# Nanobody substitutions against a YraN family protein

The target is a YraN family protein from an unclassified Rhizobium. Its site combines helical surfaces with a strand and loops near the C-terminus, and the binder is a 122-residue nanobody.

Target sequence: MTAPSRDRRRAFFRGHVAEHIAAFYLIAKGYRIMAMRYKTRSGEIDIIARKKDLAVFIEVKARASIEDGLNAVTAETQERIRRASDIWISRRPHPVDLGMRYDVLVVRPWRWPAHFISYF

Starting nanobody: QVQLQESGGGLVQAGGSLRLSCAVSGSSSSIYKADWYRQAPGKQRELVASLGIGKKPSYADSVKGRFTITRDNAKNTVYLQMNSLKPEDTAVYYCHAVFINDWGGDLSGVYWGQGTQVTVSS

Computed backbone of the complex, before any changes:
Amino acid sequence: MTAPSRDRRRAFFRGHVAEHIAAFYLIAKGYRIMAMRYKTRSGEIDIIARKKDLAVFIEVKARASIEDGLNAVTAETQERIRRASDIWISRRPHPVDLGMRYDVLVVRPWRWPAHFISYF
Amino acid sequence: QVQLQESGGGLVQAGGSLRLSCAVSGSSSSIYKADWYRQAPGKQRELVASLGIGKKPSYADSVKGRFTITRDNAKNTVYLQMNSLKPEDTAVYYCHAVFINDWGGDLSGVYWGQGTQVTVSS
Repeated sequence: MTAPSRDRRRAFFRGHVAEHIAAFYLIAKGYRIMAMRYKTRSGEIDIIARKKDLAVFIEVKARASIEDGLNAVTAETQERIRRASDIWISRRPHPVDLGMRYDVLVVRPWRWPAHFISYF
Repeated sequence: QVQLQESGGGLVQAGGSLRLSCAVSGSSSSIYKADWYRQAPGKQRELVASLGIGKKPSYADSVKGRFTITRDNAKNTVYLQMNSLKPEDTAVYYCHAVFINDWGGDLSGVYWGQGTQVTVSS
């Protein structure tokens, strides 16, 4: 049963810790967290945040390098996020008053998160 | 300051071909991820093709086998060769580049071109 210890050492890279680090980082930047791991039939969004009239849909990638994080944000992932974001925005009281922005946040061990604003 | 300038768009008949170009200027770095997006009327912007640093190109399912992204480092230009065009490919096509530095942090390293119209008539 030696394989589980390597999985525990890599728990950071599986996203749970990284998603909390990302959320804290966004709060420190003045965003309000609206949802985490927002799931729909059409897709899933790691973090939904808001700053004034802007709804921000964030994909979090836990990787050892920024390049690997960005390369992992595939067309399929972006489509699922956009579909889920349409559902979330439609459930707001005044959806036409909100702008929409799609960001990527790459979290690396022992490094500040890299926030790519308006990535897609 | 980085600027992306697209060219090569226009009107083409179905089954035809176009090559889009994206000239990247104003950067001291040749290390960036290059992509093409498109946005059809009434639809959200979608990723069409991506050429990551040291990675094979990737494509949206709707364009696989028809579109090819390439990069000429000497000219600092990114291309999208679009073959076997369909009316469904009608959209504004955007060049997209992401510059990566070693420091990380909150960088506005994402750049978009102004877009070039591609219209495919039946």

All structures and outcomes here come from computation, and none has been checked by experiment. Numbering is sequential along each chain, with no antibody scheme. Each design modifies the working design, the best so far, and is compared with it.

## G52K/H96L

Q: Describe the change in predicted affinity resulting from G52K/H96L.

A: Predicted affinity falls sharply, and no reliable pose emerges. In the working design, CDR2's G52 grazes target N71, while CDR3's H96 rests against target Y119 and hydrogen-bonds to its backbone. Leucine cannot make that bond and lysine may crowd the interface, but their effects cannot be separated.

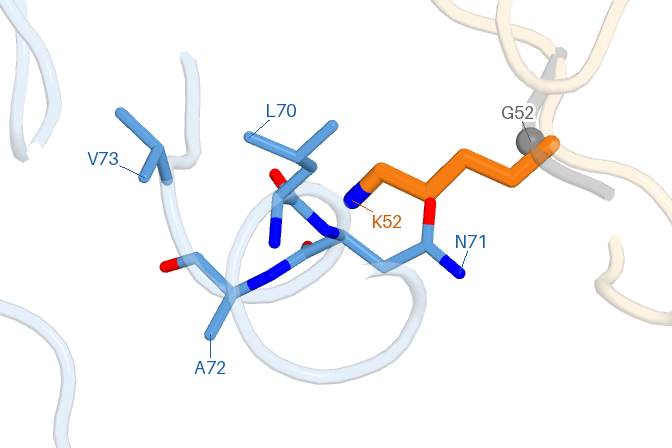
G52K overlaid on the earlier pose near target L70 and N71, with the old side chain gray, the new orange and target residues blue. Here and below, any dashes link polar atoms that lie close in one sampled model; the text counts only contacts that most of the models share.

## G105D/D106T

Q: Is G105D/D106T predicted to be a gain-of-affinity pair?

A: No, predicted affinity drops steeply, leaving the pose uncertain. Both substitutions lie in CDR3, where G105 makes a backbone-to-backbone hydrogen bond with target H115 and D106 forms a salt bridge with target K29. Moving the negative charge along the loop may disturb both.

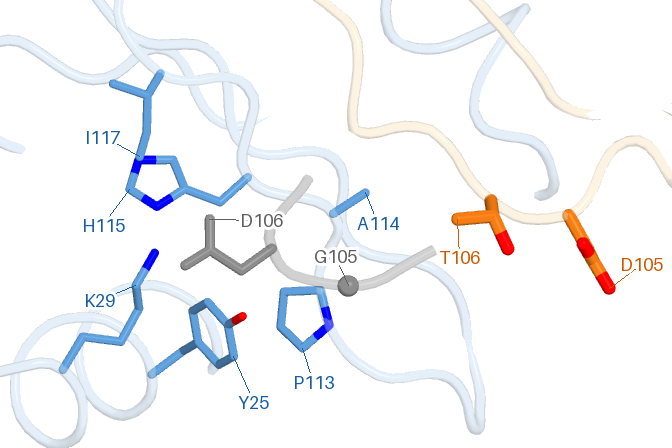
G105D/D106T overlaid on the earlier pose near target Y25, K29 and H115.

## G105S/L107R

Q: Does G105S/L107R weaken the modelled interaction?

A: Yes, it weakens. The backbone bond from G105 to target H115 disappears, as does L107's light touch there, and neither replacement finds a steady partner. Binder Y37 and I53 also lose their packing on target Q78 and E67, suggesting a shift beyond CDR3.

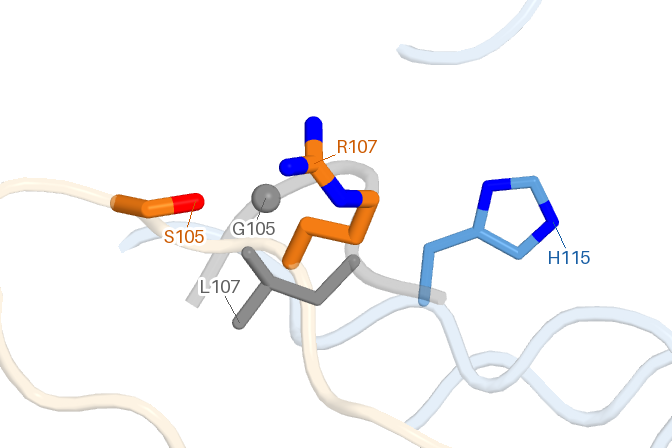
G105S/L107R near target H115, with the old binder overlaid on the new pose.

## N101F

Q: How does predicted affinity change with N101F?

A: It falls sharply. CDR3's N101 only brushes target I66, and phenylalanine makes no lasting contact. Binder I53 loses its packing against target E67, and binder V98 against target Y119, so the ring may unsettle the loop.

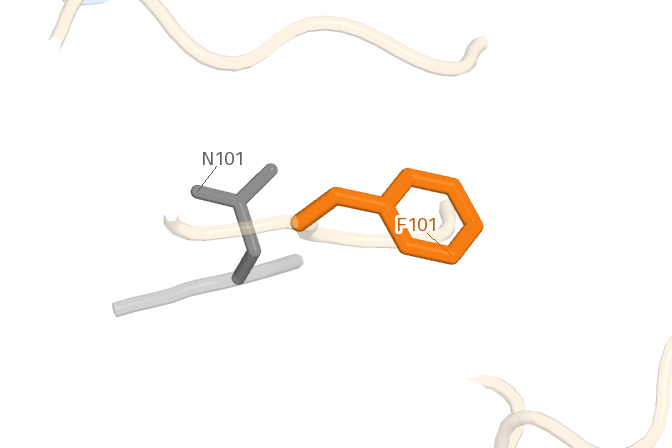
N101F, with no target residue close enough to draw.

## V110Y

Q: Is V110Y predicted to be a gain-of-affinity substitution?

A: No, it greatly reduces predicted affinity and yields no dependable pose. CDR3's V110 nestles against target F116 and Y119. A compact hydrophobic side chain suits these rings, whereas tyrosine is probably too large.

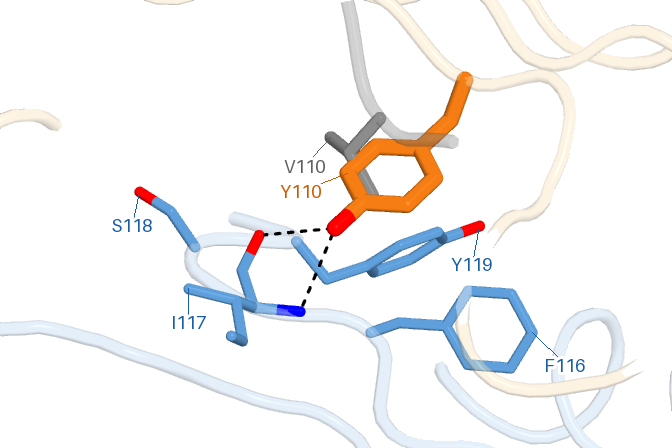
V110Y beside target F116 and Y119.

## G104W/L107F

Q: Does G104W/L107F weaken the predicted interaction?

A: Yes, it does. In CDR3, G104 skims target R108 and A114, and L107 skims target H115, but neither new ring settles on the target. Binder S108 gains contact with target F116, while binder Y37 loses its packing on target Q78. The added bulk appears to buy little.

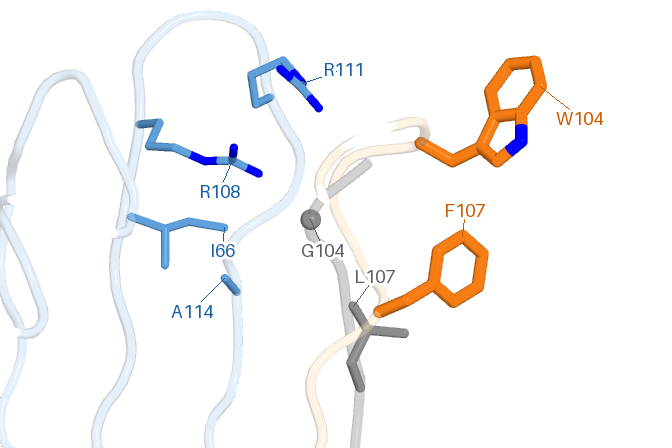
G104W/L107F with target I66, R108, R111 and A114.

## D106T

Q: Describe the change in predicted affinity resulting from D106T.

A: Predicted affinity plunges, and the pose becomes unreliable. Neutral threonine cannot keep the salt bridge to target K29, which suggests that this working design depends on it.

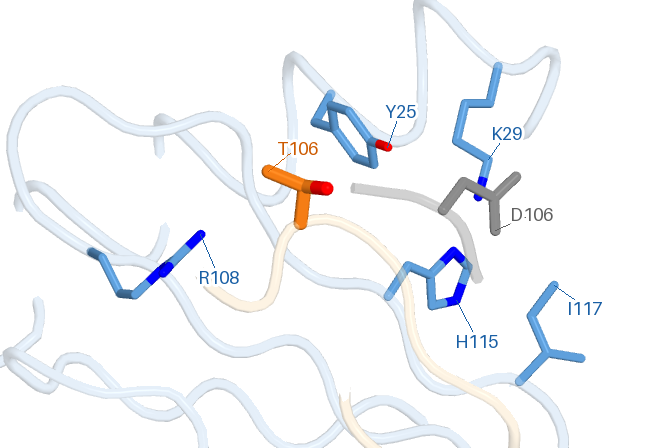
D106T overlaid on the earlier pose near target Y25 and K29.

## G105L

Q: Is G105L expected to raise affinity?

A: No, predicted affinity is much lower, with no trustworthy pose. G105 bonds to target H115 through its backbone. Glycine allows close approach and unusual backbone angles, either of which leucine could prevent.

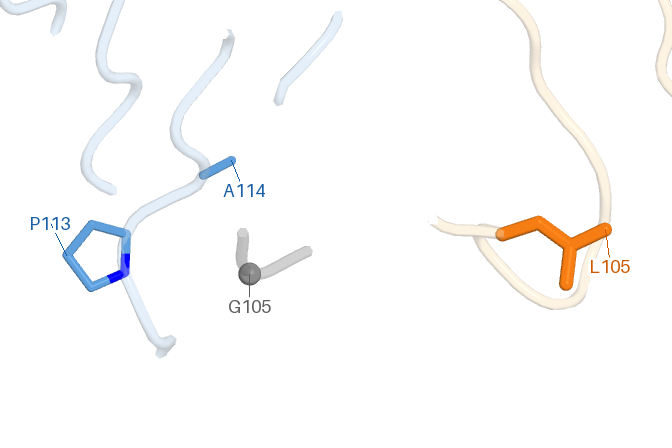
G105L overlaid on the earlier pose near target P113 and A114.

## W103Y/G105P

Q: Does W103Y/G105P weaken the modelled interaction?

A: Yes, severely, and no convincing pose remains. CDR3's W103 has only marginal contact with target R108. Proline stiffens the backbone and lacks an amide hydrogen, so it could disrupt the bond to target H115, though neither substitution is tested alone.

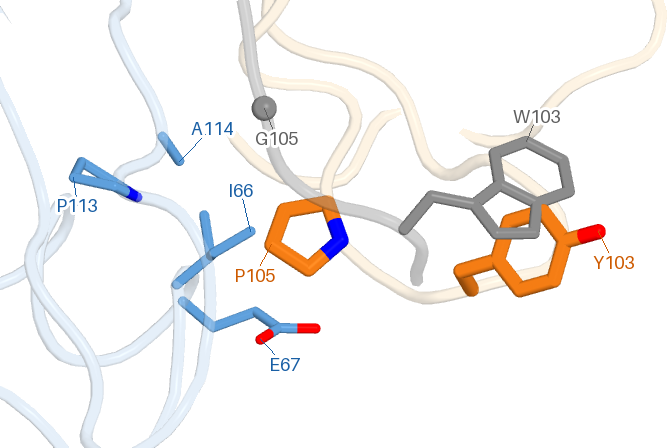
W103Y/G105P overlaid on the earlier pose near target I66, E67, P113 and A114.

## G54S

Q: What happens to predicted affinity with G54S?

A: It rises. CDR2's G54 has no steady partner, whereas serine hydrogen-bonds to target E67 through both backbone and side chain. Binder I53 trades packing on E67 for a backbone bond to it, and binder R45 loses its backbone bond to target R82. Small polar donors suit a carboxylate, which probably explains the gain. G54S joins the working design.

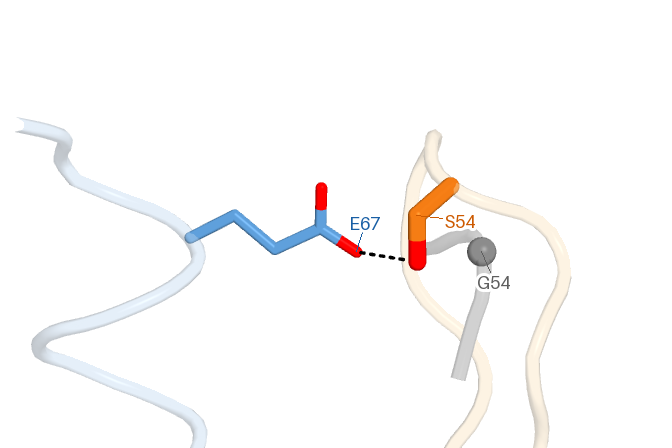
G54S beside target E67.

## G52A

Q: Is G52A predicted to be a gain-of-affinity substitution?

A: No, it reduces predicted affinity. Glycine now grazes target E67, while alanine grazes target N71. Binder Y32 loses its contact with target I66 and its bond to the E67 backbone, and binder K33 leaves target L70. Binder Y32 and I100 gain other packing, but the methyl group seems to displace a better arrangement.

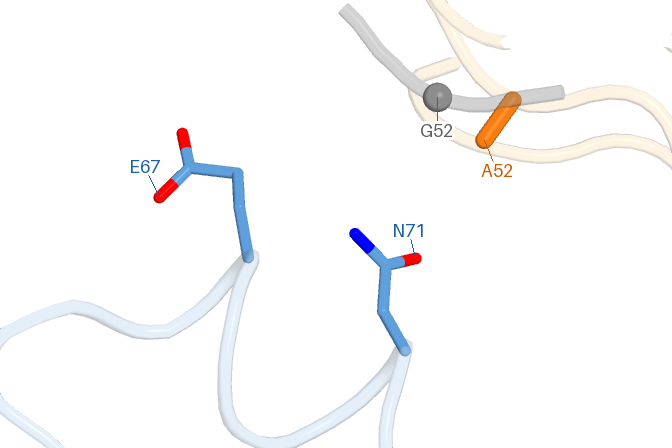
G52A near target E67 and N71.

## G105D

Q: Does G105D weaken the predicted interaction?

A: Yes, it weakens. G105 now only brushes target P113, A114 and H115, and aspartate keeps just the touch on H115. Such faint contacts explain little, so the cost may lie in loop shape.

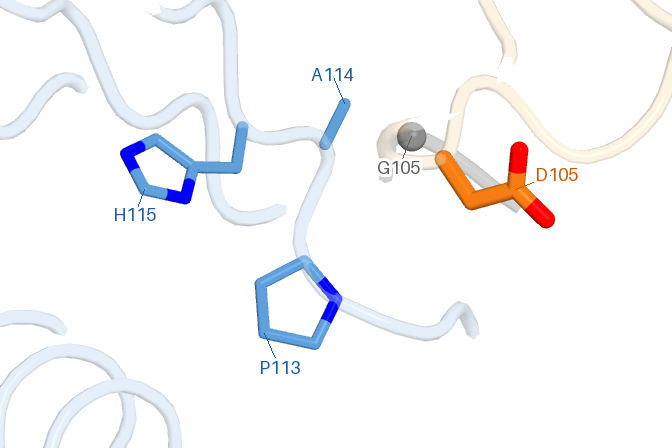
G105D near target P113, A114 and H115.

## S54A/V98L

Q: Describe the change in predicted affinity resulting from S54A/V98L.

A: Predicted affinity falls steeply, with no reliable pose. Alanine removes the hydroxyl that bonds to target E67, and leucine lengthens a CDR3 side chain already seated against target F116 and Y119. Either could be responsible.

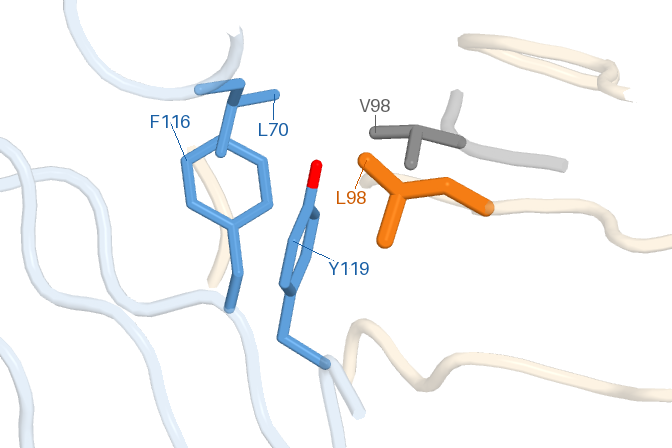
V98L near target L70, F116 and Y119.

## P57T/D106T

Q: Is P57T/D106T predicted to be a gain-of-affinity pair?

A: Yes, predicted affinity improves. CDR2 position 57 has no steady target contact before or after. D106 gives up its salt bridge to target K29 and its bonding and packing with target Y25, which threonine merely brushes. Binder V98 gains contact with target L70.

These contacts do not readily explain the gain. D106T alone fares very poorly in the starting design, so S54, T57 or both may change its effect. Both substitutions join the working design.

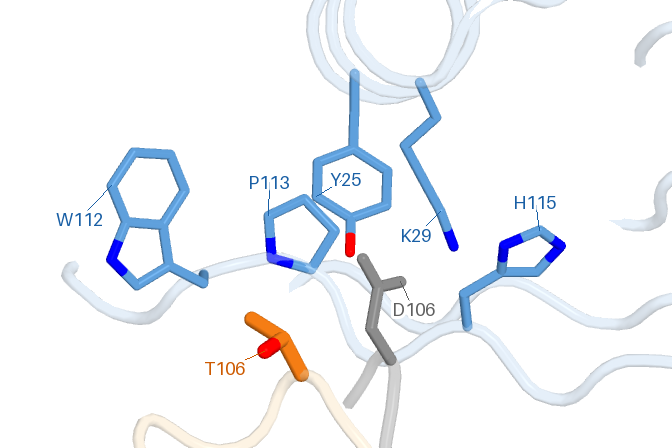
D106T near target Y25, K29 and H115.

## K33L/G105D

Q: Does K33L/G105D weaken the modelled interaction?

A: Yes, greatly. CDR1's K33 lies against target L70 and N71 and hydrogen-bonds to target Y119, but leucine retains only L70. Position 105 exchanges faint contacts with target W112 and P113 for a salt bridge to target R108, which does not rescue the pair.

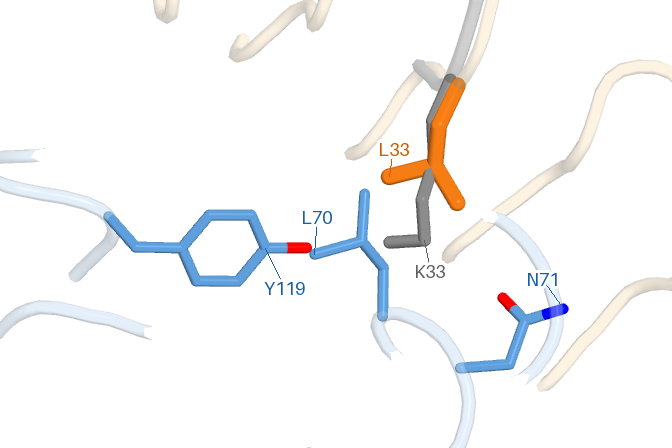
K33L near target L70, N71 and Y119.

## Y32N

Q: How does predicted affinity respond to Y32N?

A: It falls. CDR1's Y32 covers target I66 and E67 and hydrogen-bonds to the E67 backbone. Asparagine holds none of these contacts, probably because it lacks the ring's reach and surface. Binder V98 also loses target L70.

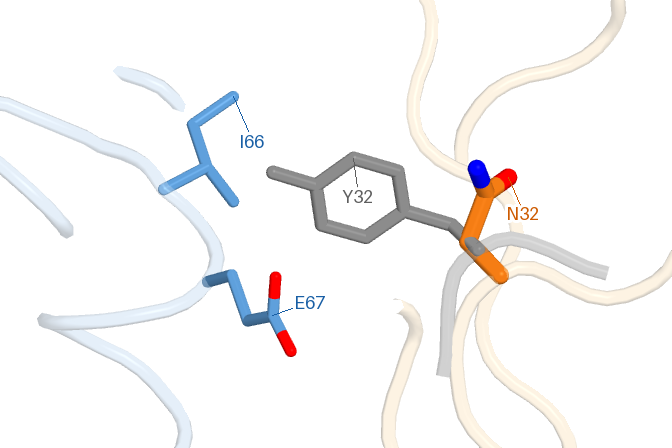
Y32N near target I66 and E67.

## N101S

Q: Is N101S expected to raise affinity?

A: No, predicted affinity is essentially unchanged. Neither side chain engages the target steadily, so a small polar replacement seems tolerated. The working design keeps N101.

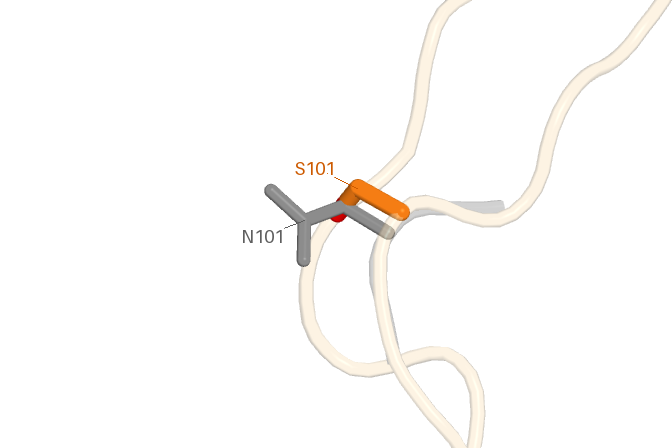
N101S, with no target residue near enough to show.

## K33L/G52A

Q: Does K33L/G52A weaken the predicted interaction?

A: Yes, it weakens. Leucine again keeps target L70 but loses N71 and Y119. Alanine presses on target E67, which glycine only grazes, while binder S54 loses its backbone bond to E67 and binder V98 loses L70. G52A is already unfavorable alone, so the share due to K33L is unclear.

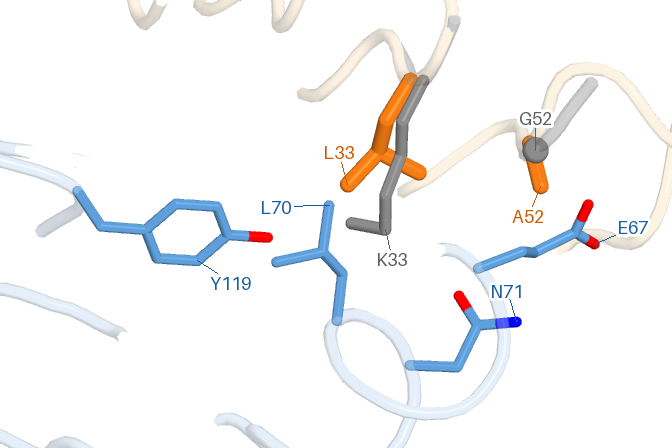
K33L/G52A near target E67, L70, N71 and Y119.

## The best design

The best design carries G54S/P57T/D106T. Its predicted binding is far better than the start's, and its interface is modelled with confidence.

Final nanobody: QVQLQESGGGLVQAGGSLRLSCAVSGSSSSIYKADWYRQAPGKQRELVASLGISKKTSYADSVKGRFTITRDNAKNTVYLQMNSLKPEDTAVYYCHAVFINDWGGTLSGVYWGQGTQVTVSS

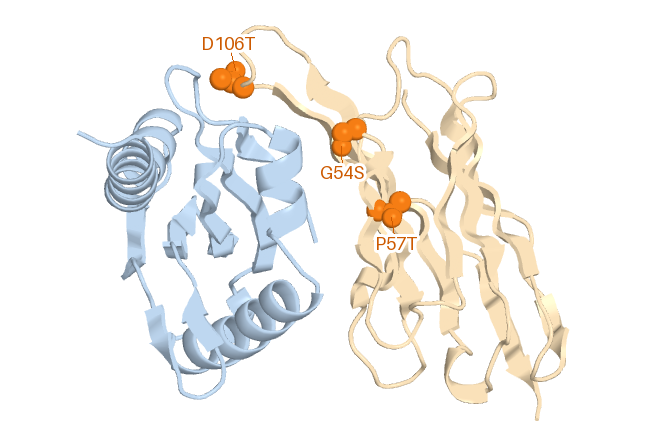
The final complex, with the target pale blue, the binder pale orange and side chains that differ from the start as orange spheres.

## What this target wants

Around target I66, E67 and L70, the predictions favor hydrogen-bond donors alongside hydrophobic cover. The binder supplies these through a small hydroxyl at S54, the I53 backbone, an aromatic ring at Y32 and aliphatic I100. Its long, polar K33 spans target L70, N71 and Y119.

At target F116 and Y119, the models favor compact hydrophobic residues at binder V98 and V110, with H96 bonding to the Y119 backbone. Binder framework residues Y37, Q44, L47 and W112 meet target Q78, R82, A75 and F120 respectively, though no design tests them.

The predictions favor keeping glycine at binder positions 52 and 105, and avoiding large rings at 101 and 110. Charge alone is a poor guide: a new salt bridge to target R108 accompanies a loss, while giving up the one to target K29 is favorable only in the design that also carries S54 and T57.